Side-chain preferences of a nanobody at the surface of a bacterial reductase domain

An aspartate on a β-strand, set among largely nonpolar neighbors, marks the site on the target, a reductase C-terminal domain-containing protein from a Gammaproteobacteria bacterium. Every structure and every effect on binding described here is predicted by computation, not measured.

Target sequence: MPWFWSDQFDLKLVIVGVSHGYDTVILRGAPASRSFSACYLRGGELIAIDTVNAPKDQMAARKLIAAHVRPSPDKLADPAIPLKDTF

Starting nanobody sequence: QVQLQESGGGLVQAGGSLRLSCAASGSTSNIRYMGWYRQAPGKEREFVATINSGGVAIYADSVKGRFTISRDNAKNTVYLQMNSLKPEDTAVYYCAVLSSKNPYGGYLEDYWGQGTQVTVSS

In silico complex, binder last:
């Protein structure tokens, strides 16, 4: 089944990377707004992202995971800063 | 393959509480979301709550403030604490998980439990 199984509540969920072994999760946005990203870090490396109704983060996510980036946690937590500008 | 076993359903008076549990077994290392859906007689299955492996939860508006989802990643178990129950909460509650066979993400598989009945009498 595709990740659209929440479509009845307008939730478009896309998952990139494998979160196993994470030590930190940083949110961009708020779950109550139903538009957010959950960023999983391990030793400072971004290893996985969940995007929920977050198309700009969704478009950037795969490239950042593949590049093994090490974003600044403070910038990562600020949804006004594009993901590409957090490392 | 993931197998899901729900428990905790039953009959309860309006205003009461129930706690649902769902234990996942099998190929559990790639489970990213665990959650609950429900289906009342004559209605479509609807989303109740979900929680990701990082503990971030999303709720349907109809249950927000009354239901709490939590998970124990070590036990691969998700819980739904249901407080202030209403007759409208009467349904079969299904545990569901999302996992990925692809470690690079993008493609998800869903697995569903057999359901547990919750009946809220007025």
């Amino acid at each position: 089944m595709p990740w659209f199984w929440s479509d009845q509540f307008d939730l478009k969920l896309v998952i990139v990377g494998v979160s196993h072994g994470y030590d930190t999760v940083i949110l961009r946005g708020a779950p109550a707004s139903r538009s957010f990203s959950a960023c999983y870090l391990r030793g400072g490396e971004l290893i996985a992202i969940d995007t929920v109704n977050a198309p700009k983060d969704q478009m950037a996510a795969r490239k950042l995971i593949a590049a093994h980036v090490r974003p600044s946690p403070d910038k990562l937590a600020d949804p006004a800063i594009p993901l590409k500008d957090t490392f | 393959q993931v197998q899901l076993q729900e428990s905790g359903g039953g009959l309860v008076q309006a205003g009461g509480s129930l706690r649902l549990s769902c234990a996942a077994s099998g190929s559990t290392s790639n489970i990213r979301y665990m959650g609950w859906y429900r289906q009342a007689p004559g209605k479509e299955r609807e989303f109740v709550a979900t929680i990701n492996s990082g503990g971030v939860a999303i709720y349907a508006d109809s249950v927000k403030g009354r239901f709490t989802i939590s998970r124990d990643n070590a036990k691969n178990t998700v819980y739904l604490q249901m407080n202030s129950l209403k007759p409208e909460d009467t349904a079969v509650y299904y545990c569901a998980v999302l996992s990925s066979k692809n470690p690079y993400g993008g493609y998800l598989e869903d697995y569903w439990g057999q359901g547990t009945q919750v009946t809220v009498s007025s």

Numbering is sequential along each chain, not by an antibody scheme. The aspartate, target Asp50, forms a salt bridge with binder Arg32 and hydrogen bonds with binder Tyr33 and Asn52. The first two belong to the CDR1 loop and the third to CDR2, while CDR3 reaches target Trp3 and Ile15. This nanobody is the initial working design, the best so far, on which replacements are made and against which they are judged.

The first design puts arginine in place of Tyr33 and aspartate in place of both Ser53 and Tyr107, and is strongly disfavored by the calculation. No reliable binding pose emerges. Tyr33 ordinarily covers target Leu13 and Ile15, and Ser53 hydrogen-bonds to target Ser19; charged substitutes may suit this arrangement poorly.

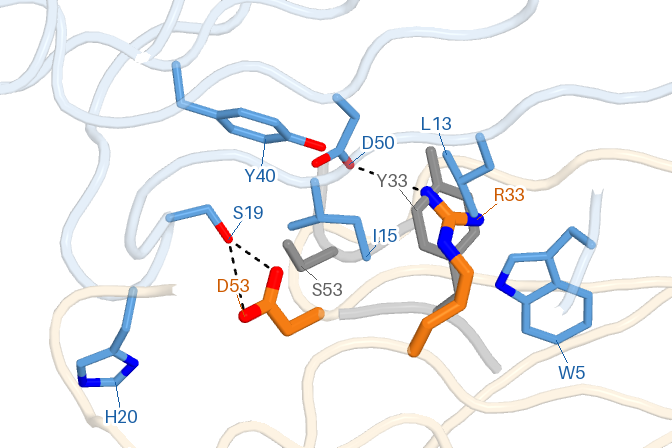
Arginine at binder position 33 and aspartate at 53 near target Ser19 and Asp50, with old side chains gray, new ones orange and target residues blue. Throughout, dashed lines are the polar contacts of just the one model drawn; some don't hold up in repeat predictions, and the text doesn't count them.

Isoleucine in place of Arg32, phenylalanine in place of Ile58 and valine in place of Gly106 are strongly disfavored, leaving no dependable pose. Isoleucine cannot reproduce the arginine's salt bridge or its hydrogen bonds to the backbone of target Val16, Gly17 and Ile49.

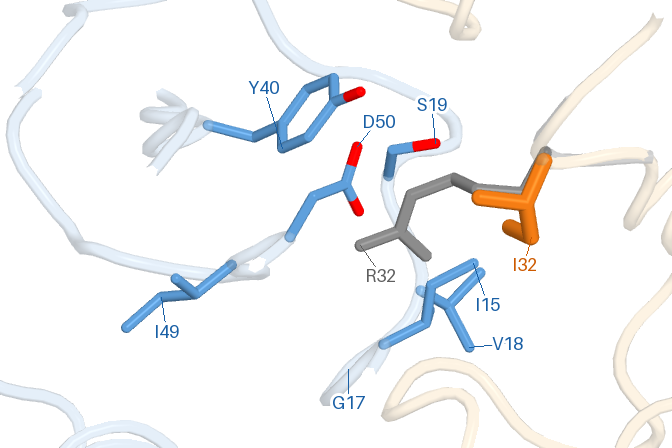
Isoleucine at binder position 32, with target Gly17, Ile49 and Asp50.

The calculation strongly disfavors histidine in place of Asn52, tyrosine in place of Val56 and tryptophan in place of Asp110. The binder's placement becomes uncertain. Asn52 links target Tyr40 and Asp50, and Val56 nestles against target Leu27, Pro31 and Phe36, where rings may be too bulky.

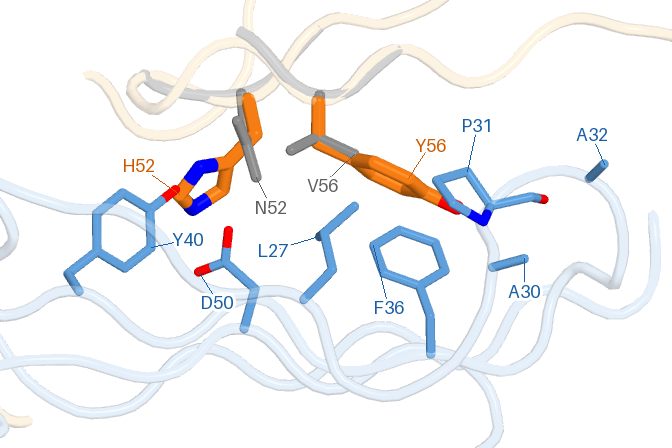
Histidine at binder position 52 and tyrosine at 56, with target Leu27, Phe36 and Asp50.

Alanine in place of Tyr33, phenylalanine in place of Gly54 and glutamate in place of Leu98 are strongly disfavored, with no credible complex. Alanine removes both ring and hydroxyl, while glutamate would bring charge near nonpolar target Leu13.

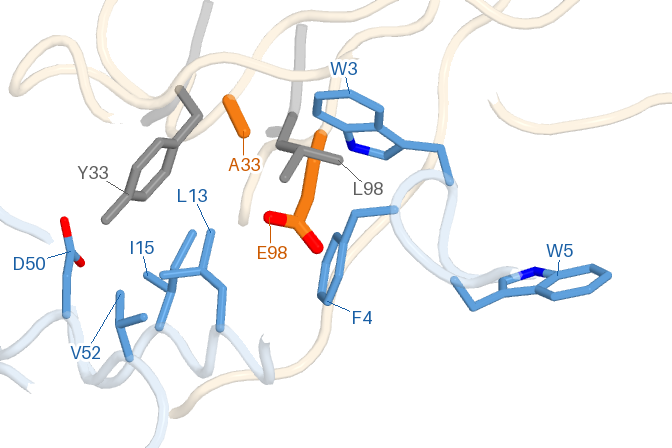
Alanine at binder position 33 and glutamate at 98, with target Leu13, Ile15 and Asp50.

A design with threonine in place of Arg32 and methionine in place of both Ser53 and Gly54 is strongly disfavored. It finds no settled pose, plausibly because it removes the charge facing target Asp50 and the hydroxyl facing target Ser19.

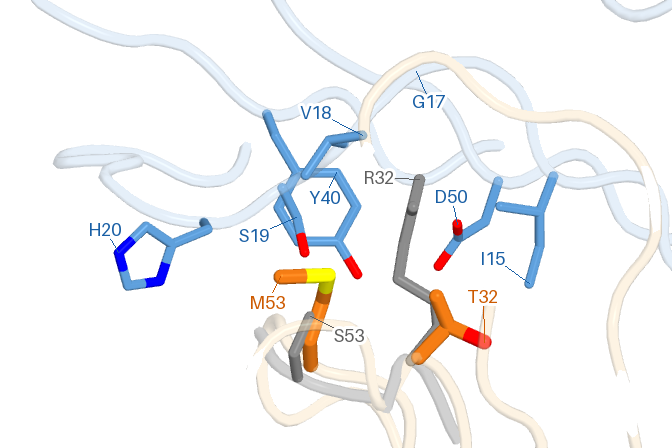
Threonine at binder position 32 and methionine at 53, with target Ser19 and Asp50.

Lysine in place of Arg32, tyrosine in place of Ile58 and valine in place of Ser99 are strongly disfavored, again without a reliable pose. Lysine keeps the charge but lacks arginine's flat, multiply hydrogen-bonding guanidinium group. Charge alone may be insufficient, although the other replacements could be responsible.

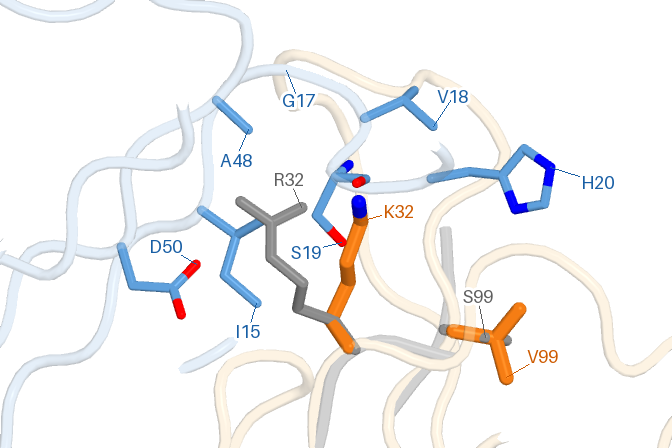
Lysine at binder position 32 and valine at 99, with target Gly17 and Asp50.

Isoleucine in place of Leu98 is favored by the calculation and enters the working design. Leucine only grazes target Leu13, whereas isoleucine rests against target Trp3, which binder Leu108 gives up. Since the two are isomers, the gain presumably reflects shape.

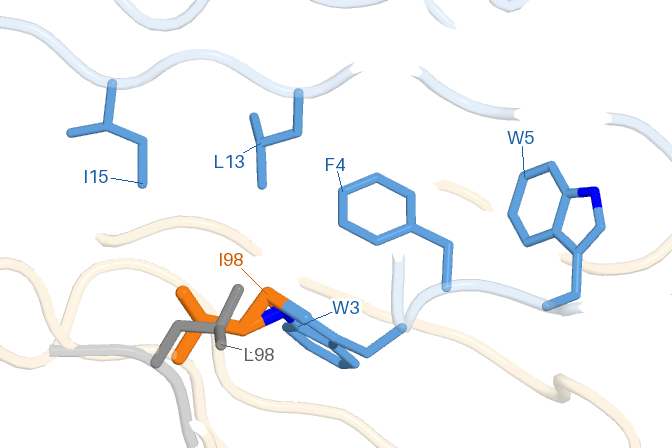
Isoleucine at binder position 98, with target Trp3 and Leu13.

Tyrosine in place of Arg32 is strongly disfavored. This replacement alone abolishes a trustworthy pose, suggesting that a neutral ring cannot stand in for the salt bridge to target Asp50 and the hydrogen bond to the backbone of target Gly17.

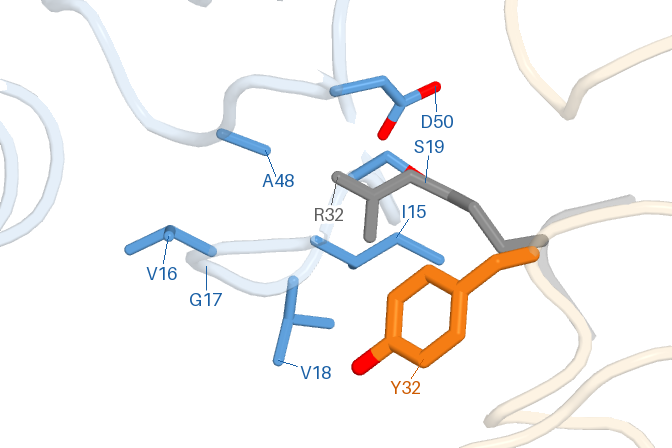
Tyrosine at binder position 32, with target Gly17 and Asp50.

With tryptophan in place of Arg32, phenylalanine in place of Met34 and glutamate in place of Gly106, the design is strongly disfavored and cannot be placed reliably. Of the original residues only Arg32 holds steady target contacts, making its loss the likeliest cause.

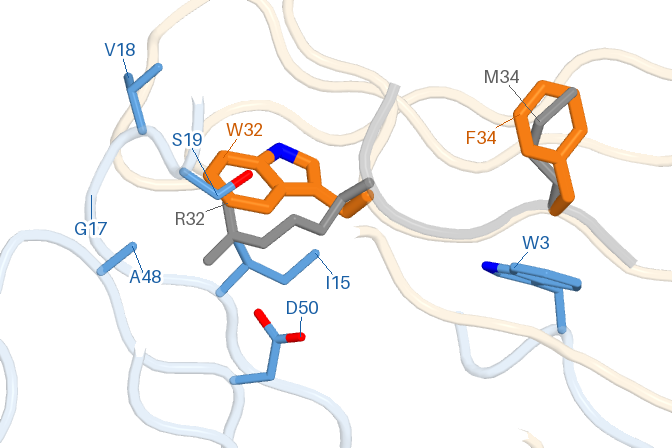
Tryptophan at binder position 32 and phenylalanine at 34, with target Ile15 and Asp50.

The calculation favors aspartate in place of Asn30, valine in place of Ile98 and lysine in place of Leu108, and all are carried forward. Where asparagine merely brushes target Val18, aspartate lies against it and hydrogen-bonds to the backbone and side chain of target Ser19, a natural role for a carboxylate. Position 98 trades target Trp3 for Leu13, and lysine retains target Ile15. Their separate contributions are unknown.

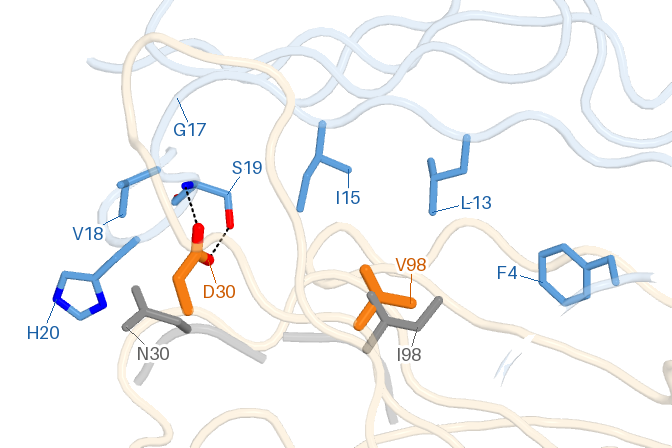
Aspartate at binder position 30 and valine at 98, with target Leu13, Val18 and Ser19.

Leucine in place of Ile58 leaves the calculation essentially indifferent and is not kept. Contact with target Phe36 persists while target Leu11 gives way to Pro31, apparently an even nonpolar exchange.

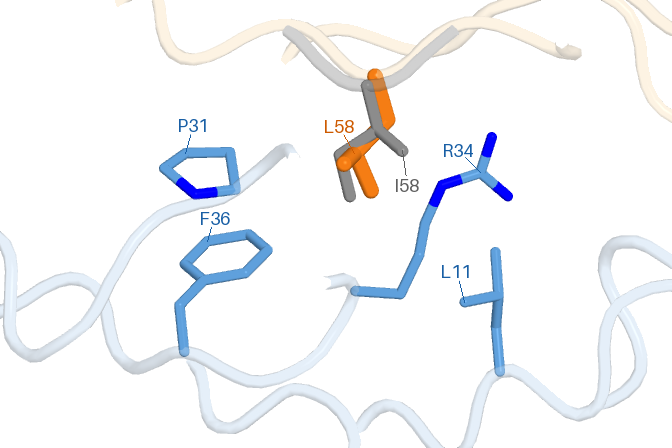
Leucine at binder position 58, with target Leu11, Pro31 and Phe36.

Glutamate in place of Asp30, aspartate in place of Val98 and asparagine in place of Tyr104 are strongly disfavored. The longer acid keeps target Val18 but loses the hydrogen bonds to target Ser19, suggesting that reach matters. The polar residues at 98 and 104 forfeit close packing with target Leu13 and Ala66, respectively.

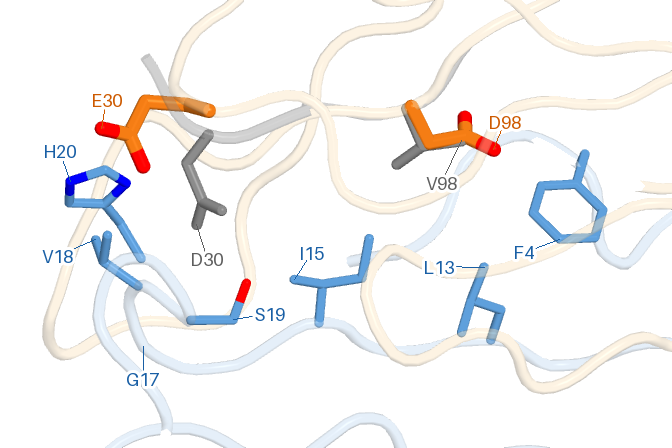
Glutamate at binder position 30 and aspartate at 98, with target Leu13 and Ser19.

Putting glutamate in place of Ser53, lysine in place of Tyr59 and asparagine in place of Gly105 is strongly disfavored. Local contacts do not explain this, since positions 53 and 59 keep their hydrogen bonds. The cost may lie in CDR1, where Asp30 and Arg32 lose bonds to the backbone of target Ser19 and Ile49.

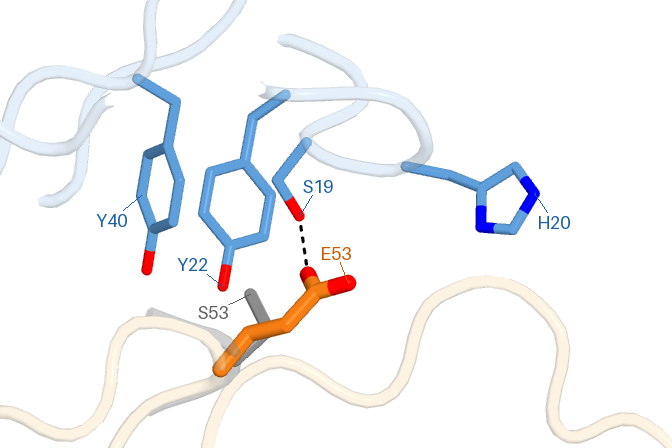
Glutamate at binder position 53, with target Ser19 and Tyr22.

Glutamine in place of Asn52, tyrosine in place of Ile58 and serine in place of Tyr107 are strongly disfavored. Glutamine, a methylene longer, misses the hydrogen bonds to target Tyr40 and Asp50. The binder shifts, and its Ser53 and Val56 lose their hold on target Ser19 and Leu27.

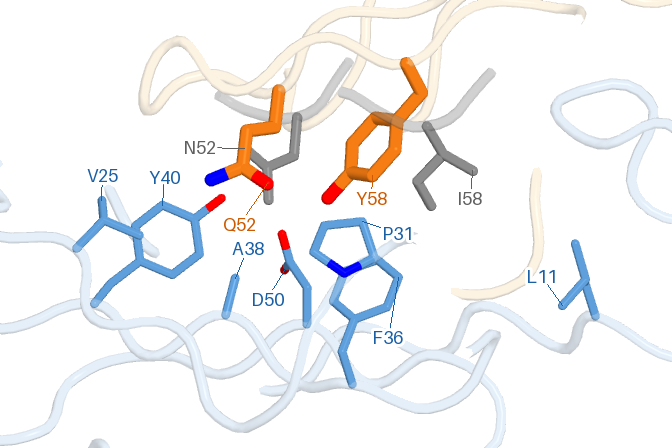
Glutamine at binder position 52 and tyrosine at 58, with target Phe36, Tyr40 and Asp50.

Tyrosine in place of Pro103, leucine in place of Lys108 and glycine in place of Asp110 are favored and join the working design. Tyrosine preserves the main-chain hydrogen bond with target Gly17 and extends packing from target Val18 to Gly17 and the helical Ile65. The restored leucine covers target Leu13 as well as Ile15, while glycine only skims target Pro2. Broader nonpolar burial may explain the joint gain.

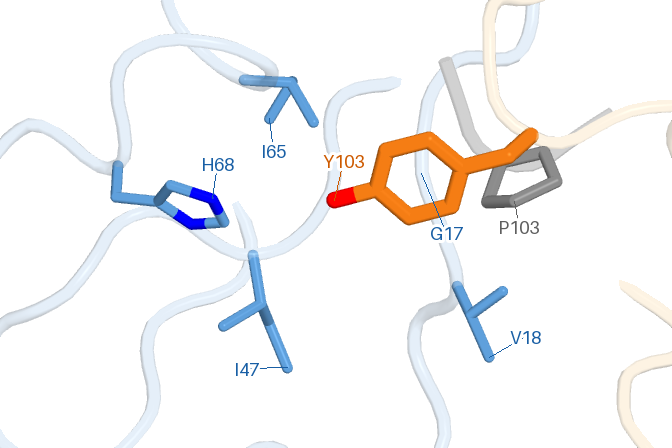
Tyrosine at binder position 103, with target Gly17, Val18 and Ile65.

Phenylalanine in place of Tyr33, tyrosine in place of Asn52 and arginine in place of Glu109 are strongly disfavored, with no convincing pose. The first two alter hydrogen-bond partners of target Asp50, one losing its hydroxyl and the other probably growing too large.

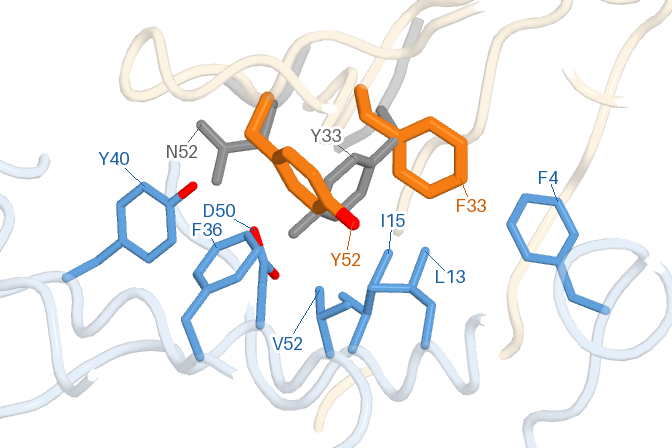
Phenylalanine at binder position 33 and tyrosine at 52, with target Tyr40 and Asp50.

Arginine in place of Ala57, isoleucine in place of Leu108 and serine in place of Glu109 are disfavored. Isoleucine loses target Leu13 and scarcely reaches Ile15, and binder Tyr104 no longer rests on target Arg62. The glancing contacts of arginine and serine apparently do not compensate.

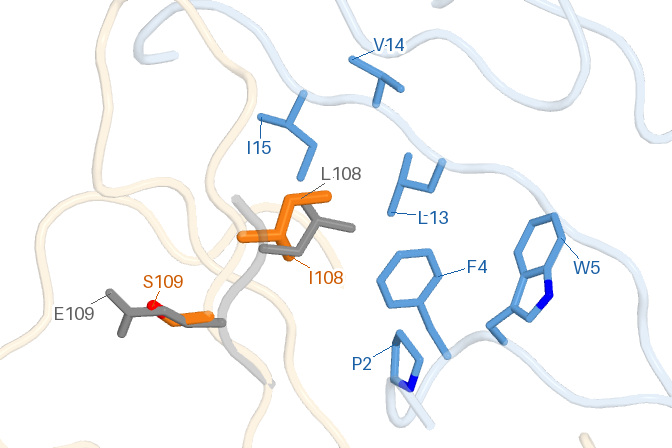
Isoleucine at binder position 108 and serine at 109, with target Leu13 and Ile15.

The best design overall, strongly favored over the start and with a confidently predicted interface, differs from it by Asp30, Val98, Tyr103 and Gly110.

Final sequence: QVQLQESGGGLVQAGGSLRLSCAASGSTSDIRYMGWYRQAPGKEREFVATINSGGVAIYADSVKGRFTISRDNAKNTVYLQMNSLKPEDTAVYYCAVVSSKNYYGGYLEGYWGQGTQVTVSS

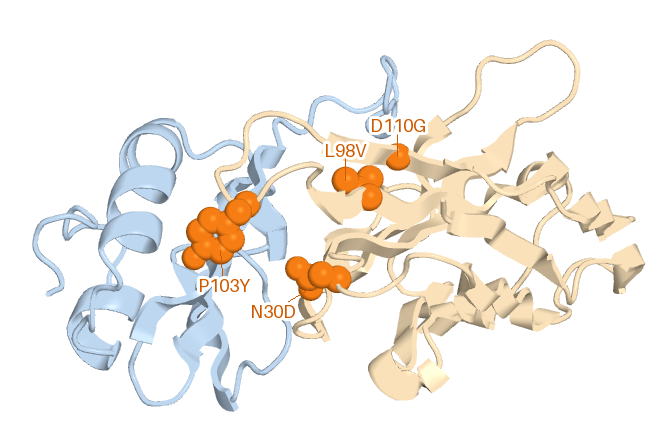
The final complex, target pale blue and binder pale orange, with side chains that differ from the start as orange spheres.

The predictions favor a binder that surrounds target Asp50 with arginine at 32, tyrosine at 33 and asparagine at 52, although only the arginine is tested in isolation. Short polar side chains, aspartate at 30 and serine at 53, suit target Ser19. Around this center they favor nonpolar packing: isoleucine or valine at 98 and leucine at 108 against target Trp3, Leu13 or Ile15, aliphatic residues at 56 and 58 toward target Leu27 and Phe36, and tyrosine at 103 reaching target Ile65. They argue against replacing Arg32 and, on the weaker evidence of combined replacements, against removing Tyr33, lengthening the side chains at 30, 52 or 53, placing rings at 56 or 58, and putting an acid at 98.